# Mutating a minibinder against a bacterial VOC family protein

The target is a bacterial VOC family protein, or possibly one domain of it.

Target sequence: MLKLDHFGFVTKDLEKCVRFYEACLAPLGLKLTERGDGFALFGTDPKSPFLWVGTLRPETWTDQHGPGRSPLHMAFSTTDRAEVDAFHQRGLAAGGRDNGAPGPRVGAYKYYAAFLLDPDGNNIEACVREM

Starting binder: SNEPPEFSVVMFFWLRSNATEEDKKKVDAIVMQFKKDLEAAKPEGGKFSFKKKMEVKDGRLNLTLAISGDISKQDFQRHFADFMRRLMNQ

Predicted structure:
Amino acid sequence: MLKLDHFGFVTKDLEKCVRFYEACLAPLGLKLTERGDGFALFGTDPKSPFLWVGTLRPETWTDQHGPGRSPLHMAFSTTDRAEVDAFHQRGLAAGGRDNGAPGPRVGAYKYYAAFLLDPDGNNIEACVREM
Amino acid sequence: SNEPPEFSVVMFFWLRSNATEEDKKKVDAIVMQFKKDLEAAKPEGGKFSFKKKMEVKDGRLNLTLAISGDISKQDFQRHFADFMRRLMNQ
């Protein structure tokens, strides 16, 4: 059965990226689980990686890529509004940029969400679905 | 044009798999649809580059995508969400 184990992207600045994600993901139950030469892994525990960030590029790739202008959107589900608020506050304090203050939203369902831009420009969301 | 594209990203996907030819075909089809969707969203005269690498390592199927282009972040994010949904629903 094919299953995504973890996902990653190349960052322009690993130290800024680690500071940002460690701060904003902690309220969501995700932490830095491994740090190596040119990369960091985040997850719930060392056996359950979720997000890889790094500066290393594959040997076969050229200078065609340009980290720092990343277009990704990632959403992290959580269980209550306080965790969404803490995600946003801590991310801002750790070098993230505001991309939507914590608040109620309506789409296909009611939810409460906050948005940050990470150091590479990715749109990072924490949310809780509300009935 | 010799200006840099609007975005550039290198992504890695570590997939648990039996690394069968069927699994590789499924992933390849999903990736190629993503490429097609992004290419169709490119503005006329815009830049677009899409490179992939797929390899088997340590009992996983490792996918690397390097993508850049003049596609809006909104269009990229929409098609990326579809790509991820397909990839995770295998």

All structures and outcomes here reflect how a prediction model sees the interface, and none is a laboratory measurement.

1. What happens when the starting binder takes Glu6Asp and Phe80Thr? Glu6, in a loop, grazes target Arg69, while Phe80, on the second helix, rests against target Phe7 and Leu72. Predicted affinity is lower. Asp6 still grazes Arg69, Thr80 makes no lasting contact, and binder Phe76 loses target Leu72. Threonine, a poor helix former, may unsettle this region, but the two mutations cannot be judged separately.

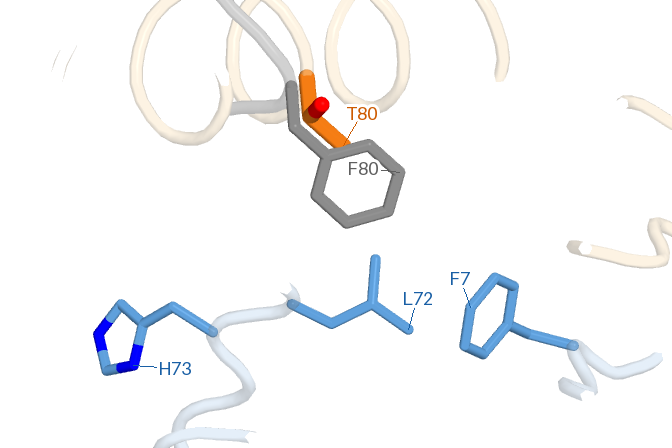
Phe80Thr beside target Phe7, Leu72 and His73, with the old side chain gray, the new one orange and target residues blue. Only one of the repeated predictions is pictured each time, with dashes for its possible hydrogen bonds; only those that persist from model to model count as bonds in the text.

2. How does the binder respond to Trp14Ile? Trp14, on its first strand, forms backbone hydrogen bonds with target Asp5 and His6 and lies against His6, Phe7 and Trp52. The variant has much lower predicted affinity. Ile14 keeps the hydrogen bonds and touches Asp5 and His6, but loses Phe7 and Trp52. Strand pairing probably cannot replace the broad ring's contact with these aromatic residues.

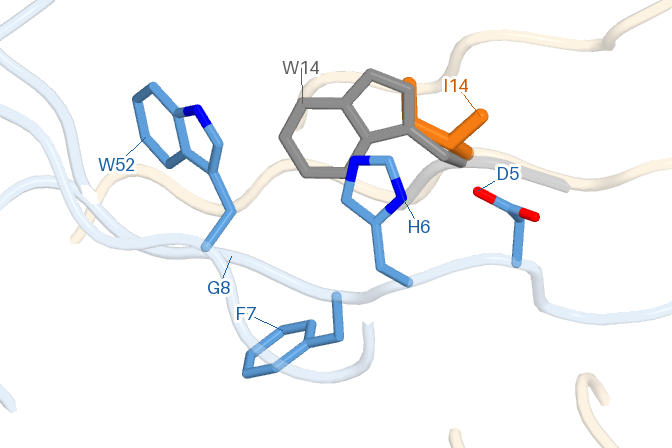
Trp14Ile with target Asp5, His6, Phe7 and Trp52.

3. What does Phe76Leu do on the binder's second helix, where Phe76 covers target Pro71 and Leu72? Predicted affinity is far lower. Leu76 reaches only Pro71, and binder Lys73 loses its hydrogen bond to the backbone of target Gly121. Leucine is hydrophobic too, but seems too small to span both loop residues.

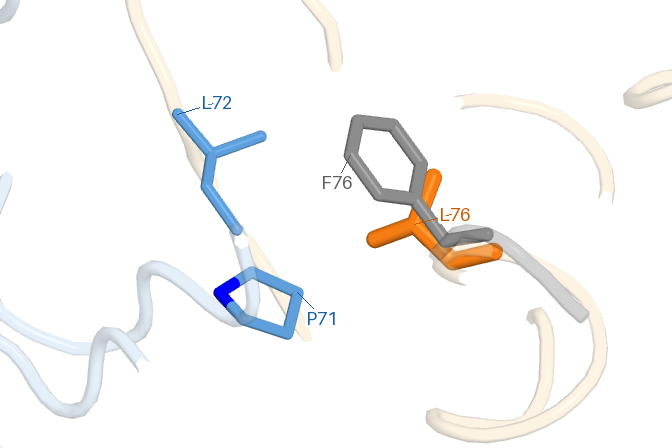
Phe76Leu with target Pro71 and Leu72.

4. What if Trp14Ile comes with Arg16Phe? Binder Trp14 meets target His6, Phe7 and Trp52, while Arg16 pairs with the backbone of target Lys3 and forms a salt bridge with Asp5. The result is much lower predicted affinity. Ile14 now touches target Leu4 and Phe7, and Phe16 touches Leu2, Lys3 and Leu4. Both positions lose their backbone bonds, suggesting a displaced strand, and the salt bridge is gone. Since Trp14Ile alone is already costly, the share due to Arg16Phe is unclear.

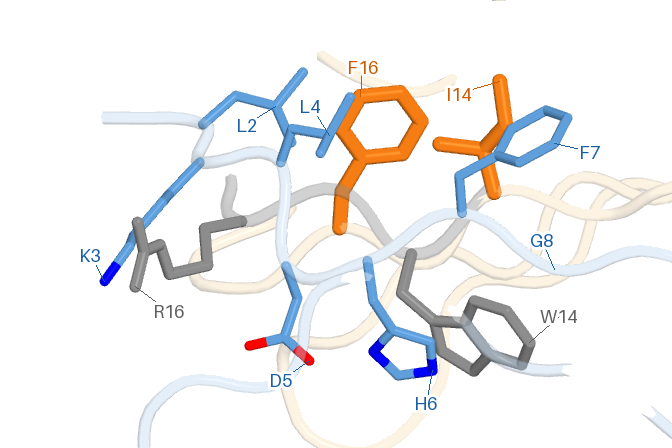
Trp14Ile and Arg16Phe along target residues Leu2 to Gly8.

5. How does Val10Leu fare? Binder Val10, on the first strand, meets the target's own Val10 through backbone hydrogen bonds and side-chain contact. Predicted affinity comes out lower. Leu10 preserves both interactions and also reaches target Pro58 and Trp61, so its contacts do not explain the result. Valine's stronger preference for strands may matter.

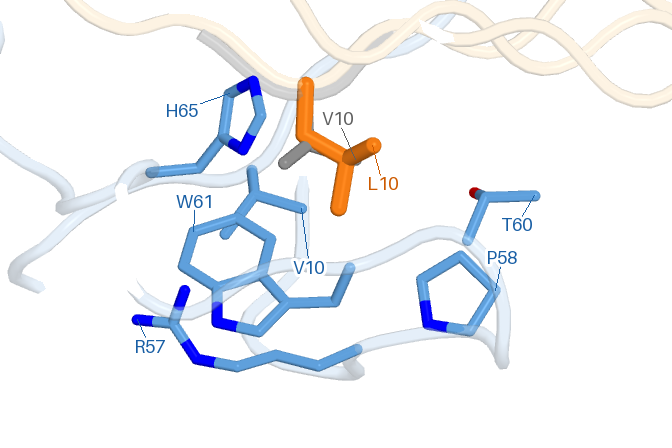
Val10Leu with target Val10, Pro58 and Trp61.

6. What is the effect of Arg60Ala, on the binder's third strand, where Arg60 only brushes target Asp5? Predicted affinity is higher, and this variant becomes the current lead. Ala60 has no stable target contact, but binder Ala19 and Leu61 now meet target Leu2, and Gln90 hydrogen-bonds to its backbone, while Val27 loses its hold there. Removing the long side chain may let the target's N-terminus settle more favorably.

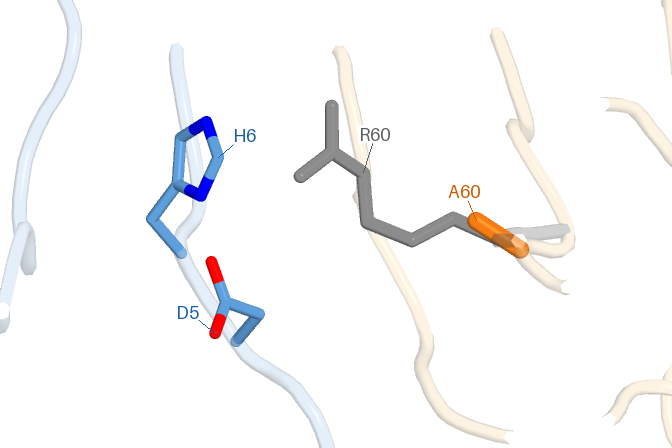
Arg60Ala near target Asp5 and His6.

7. How does the current lead take Ser8Ile with Trp14Asp? Binder Ser8 sits against target His65 and Gly66 and hydrogen-bonds to the backbones of Gly66 and Arg69, while Trp14 lies on His6, Phe7 and Trp52. Predicted affinity is far lower, and the model cannot place the binder reliably. Isoleucine lacks serine's hydroxyl, and aspartate brings negative charge to an aromatic patch near target Asp5. Either could be responsible.

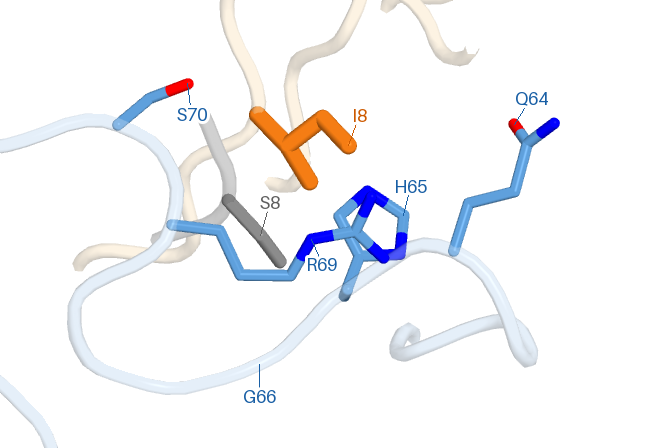
Ser8Ile with target His65, Gly66 and Arg69.

8. What follows from Leu15Asn, given that Leu15 on the binder's first strand nestles against target Leu2 and Leu4? This variant's predicted affinity is much lower, and no trustworthy binding arrangement emerges. A polar amide is probably a poor partner for these leucines, and it may weaken the binder's own strand as well.

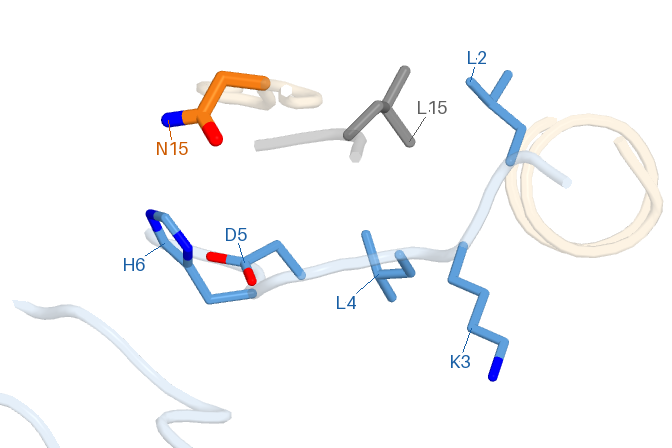
Leu15Asn beside target residues Leu2 to His6.

9. What do Phe7Asn and Phe80Met do together? Binder Phe7, early in the first strand, touches target Pro71, and binder Phe80 touches target Phe7 and Leu72. The pair gives higher predicted affinity and joins Arg60Ala in the current lead. Asn7 still meets Pro71, whereas Met80 has no persistent target contact. Binder Phe12 gains target Gly8 and Phe9, and binder Pro5 gains Gln64. The strand may be seating more closely, though neither mutation can be credited alone. Phe80's contacts are evidently dispensable here, so their loss need not explain variant 1.

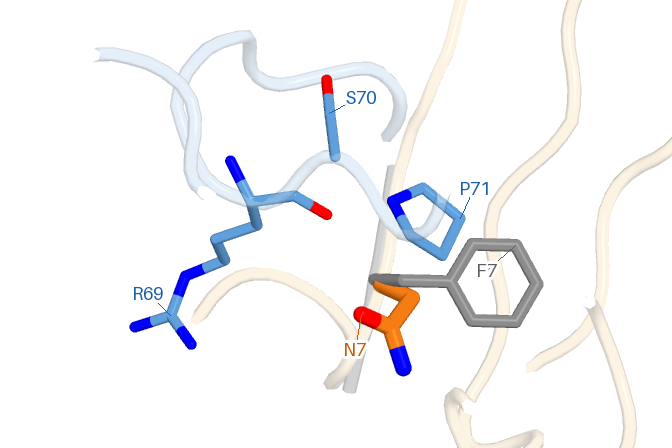
Phe7Asn with target Arg69, Ser70 and Pro71.

10. How does Trp14Ile behave in this new background, where binder Trp14 still contacts target His6, Phe7 and Trp52? Predicted affinity is lower, though the penalty is smaller than in variant 2. Ile14 again keeps the backbone bonds and touches only Asp5 and His6. The repeated loss of Phe7 and Trp52 supports a role for the large ring.

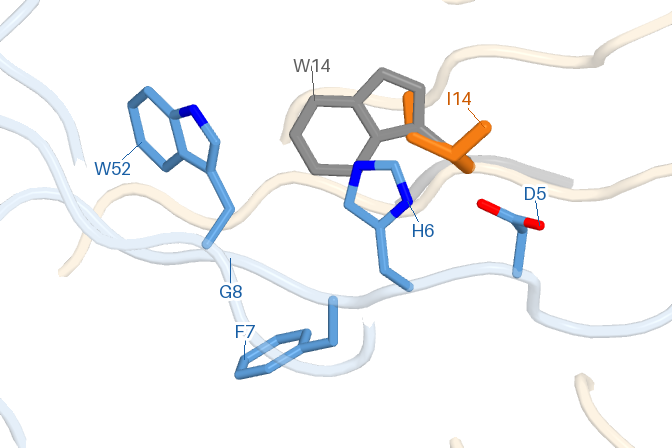
Trp14Ile with target Asp5, His6, Phe7 and Trp52.

11. What comes of combining Ala66Leu and Lys73Pro? In the current lead, Ala66 on the third strand has no regular target contact, while Lys73 on the second helix lies against target Pro71 and hydrogen-bonds to the Gly121 backbone. The combination has far lower predicted affinity. Leu66 reaches target Trp61 and His65, but Pro73 loses both of lysine's interactions. Proline cannot donate that hydrogen bond and may distort the helix, although crowding by Leu66 is also possible.

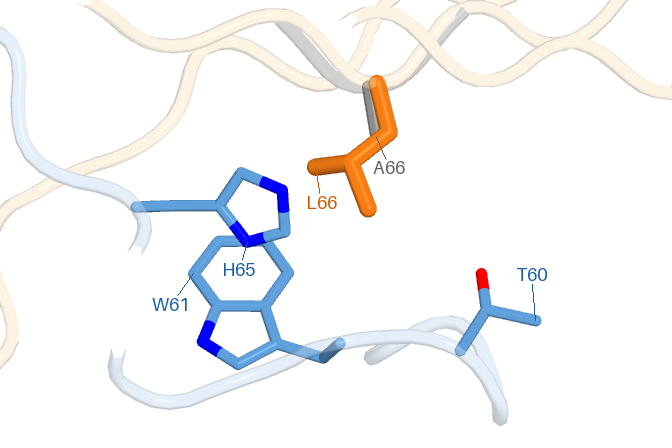
Ala66Leu with target Thr60, Trp61 and His65.

12. What about Gln90Val at the binder's C-terminus, where Gln90 hydrogen-bonds to the backbone of target Leu2? Predicted affinity is lower. Val90 touches Leu2 without that bond, and binder Ala19 and Leu61 lose Leu2, although Ser17 gains a bond to the target's Met1 backbone. Glutamine may help hold this end of the target where its other partners can reach it.

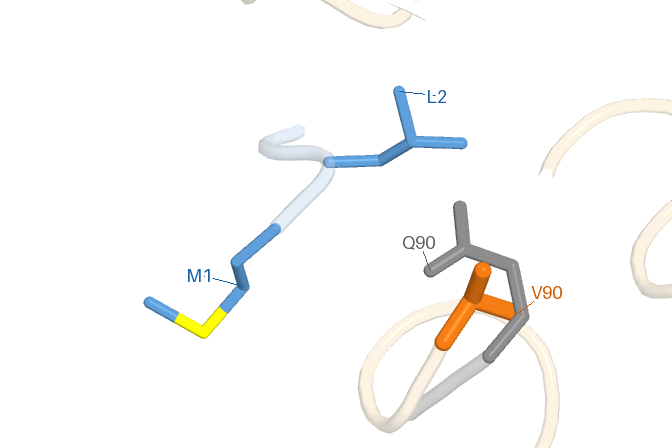
Gln90Val with target Met1 and Leu2.

13. How does the current lead respond to Phe76Leu, with binder Phe76 still spanning target Pro71 and Leu72? As in variant 3, predicted affinity is much lower. Leu76 keeps only Pro71, and the bond from binder Lys73 to target Gly121 disappears again. The phenylalanine probably both covers the loop and helps position its helix.

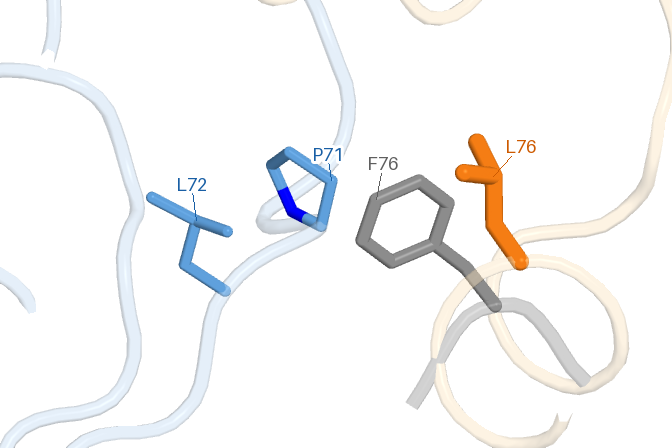
Phe76Leu with target Pro71 and Leu72.

14. What does Val27Trp change on the binder's first helix, where Val27 now just skims target Leu2? It gives lower predicted affinity. Trp27 and binder Leu87 both gain contact with Leu2, but binder Ala19 loses it and binder Phe13 loses target Leu4. The bulky ring seems to rearrange the target's N-terminus at the expense of existing packing.

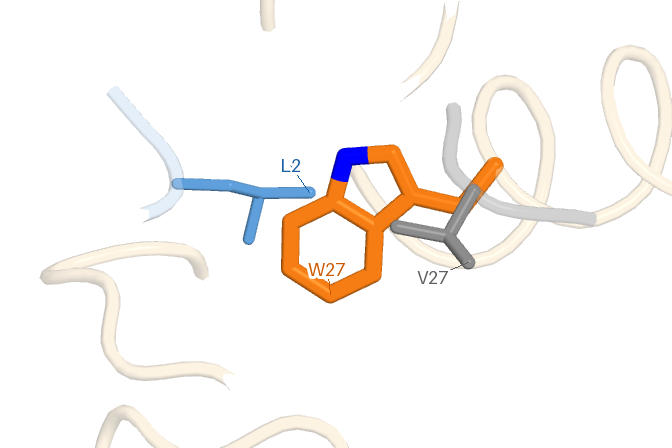
Val27Trp with target Leu2.

15. What happens with Lys52Phe and Phe76Ala? Lys52, on the binder's second strand, has no consistent target contact, and Phe76 covers target Pro71 and Leu72. Predicted affinity is far lower. Phe52 hardly reaches target Thr60, and Ala76 retains only Pro71. Binder Val9 also loses target Leu72, and Met11 loses target Phe7. The leucine variants make the smaller side chain at 76 the likely cause, though Lys52Phe may contribute.

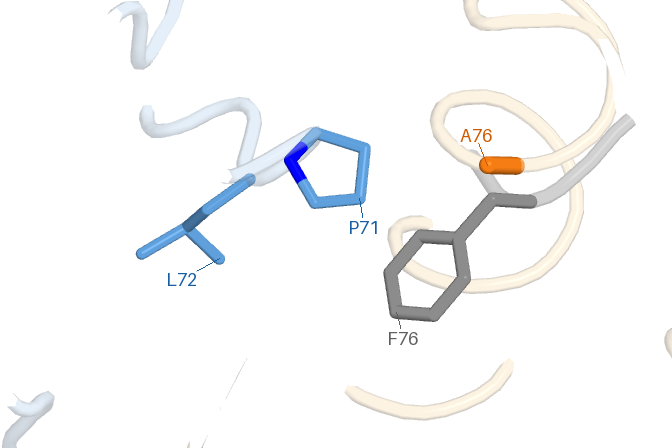
Phe76Ala with target Pro71 and Leu72.

16. How do Phe12Met and Trp14Ile fare together? Binder Phe12 pairs with the backbone of target Gly8 and contacts Gly8, Phe9, Val10 and Trp52, while Trp14 contacts His6, Phe7 and Trp52. Their predicted affinity is lower than the current lead's. The backbone bonds survive, but Met12 packs only against Trp52, and Ile14 only against Asp5 and His6. Less coverage of the target's strand is a plausible reason. Trp14Ile alone gives a similar outcome, so no separate cost of Phe12Met is established.

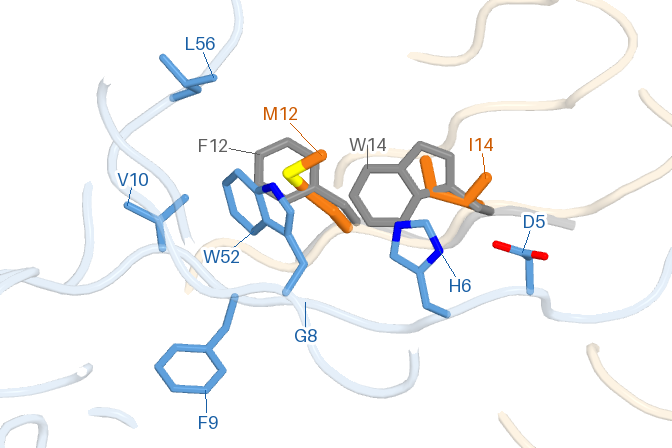
Trp14Ile and Phe12Met with target His6, Gly8, Phe9, Val10 and Trp52.

17. What is the effect of Asn7Tyr with Met84Leu? Binder Asn7 touches target Pro71, and Met84, on the second helix, makes only glancing contact with target Leu4. Predicted affinity is lower. Tyr7 still touches Pro71, and Leu84 has no sustained target contact. These small changes do not explain the outcome or reveal which mutation matters.

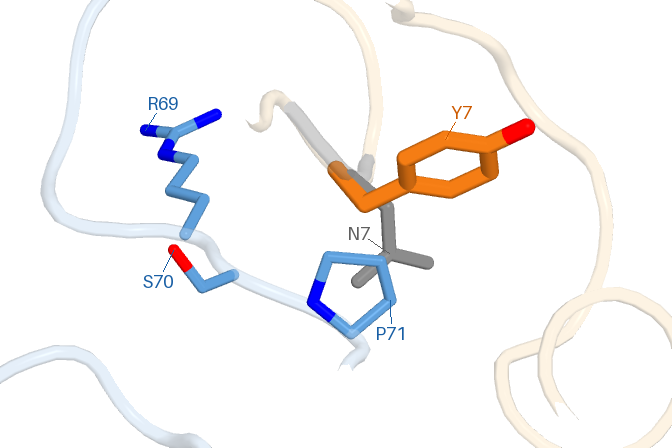
Asn7Tyr with target Arg69, Ser70 and Pro71.

18. What do Asn7His and Trp14Phe produce, when binder Asn7 meets target Pro71 and Trp14 meets His6, Phe7 and Trp52? Predicted affinity is much lower, and the binder's position on the target becomes uncertain. Phenylalanine may be too small to stand in for tryptophan, in keeping with the other replacements at 14, but histidine's part cannot be separated out.

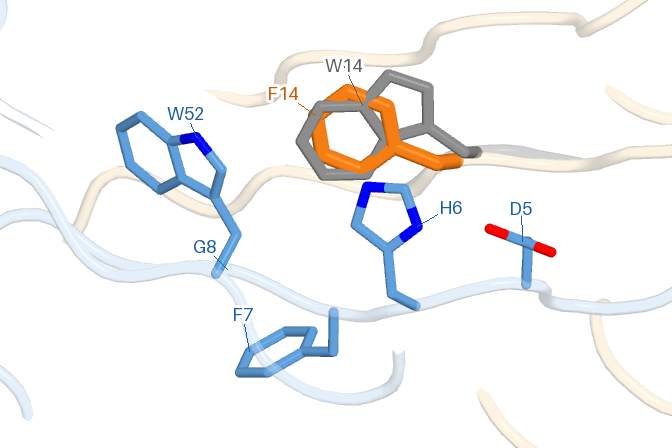
Trp14Phe with target His6, Phe7 and Trp52.

19. How does Lys73Tyr play out, given that binder Lys73 touches target Pro71 and hydrogen-bonds to the Gly121 backbone? The variant has far lower predicted affinity. Tyr73 keeps both interactions and adds contact with target Arg69 and a hydrogen bond to Asn123. However, binder Gln77 loses its bond to the Pro71 backbone, Ser8 loses target His65, and Pro5 loses Gln64. The rigid ring may displace a loop that flexible lysine accommodates.

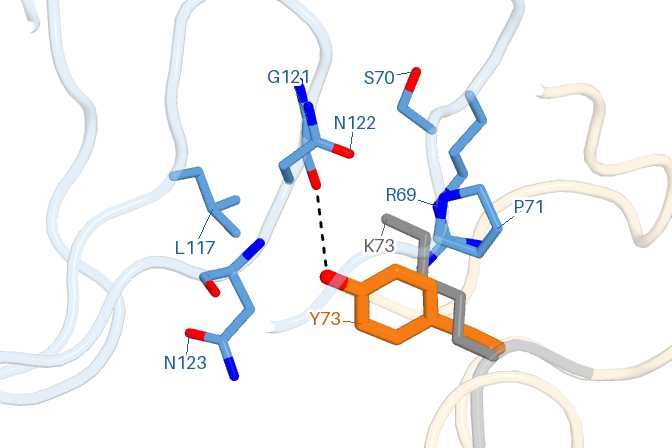
Lys73Tyr with target Arg69, Pro71, Gly121 and Asn123.

The best design overall is variant 9, carrying Phe7Asn, Arg60Ala and Phe80Met. Its predicted affinity is higher than the starting binder's, and its interface is modelled with confidence.

Final binder: SNEPPENSVVMFFWLRSNATEEDKKKVDAIVMQFKKDLEAAKPEGGKFSFKKKMEVKDGALNLTLAISGDISKQDFQRHMADFMRRLMNQ

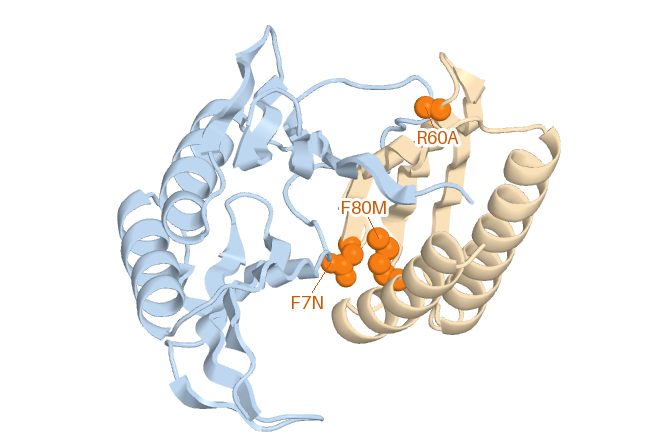
The final complex, with the target pale blue, the binder pale orange and the side chains that differ from the start as orange spheres.

The predictions favor a binder whose first strand pairs with the target's strand from Lys3 to Val10 and covers it with well-fitted hydrophobic side chains. The clearest preferences are tryptophan at binder position 14, against target His6, Phe7 and Trp52, leucine at 15, against Leu2 and Leu4, and valine over leucine at 10. Binder Phe12 and the salt bridge from Arg16 to target Asp5 also belong to this interface, though neither is tested alone.

At the target's Pro71 and Leu72 loop, the predictions favor phenylalanine at binder position 76 and flexible lysine at 73, which also reaches Gly121. Around target Leu2, they favor a compact side chain at 27 and a hydrogen-bonding glutamine at 90. Alanine is preferred to arginine at 60, while Asn7 and Met80 are supported only as a pair.

The changes to avoid, according to these predictions, are shrinking binder Trp14 or Phe76, making position 15 polar, and adding bulk at 10, 27 or 73, where new contacts come with lower predicted affinity.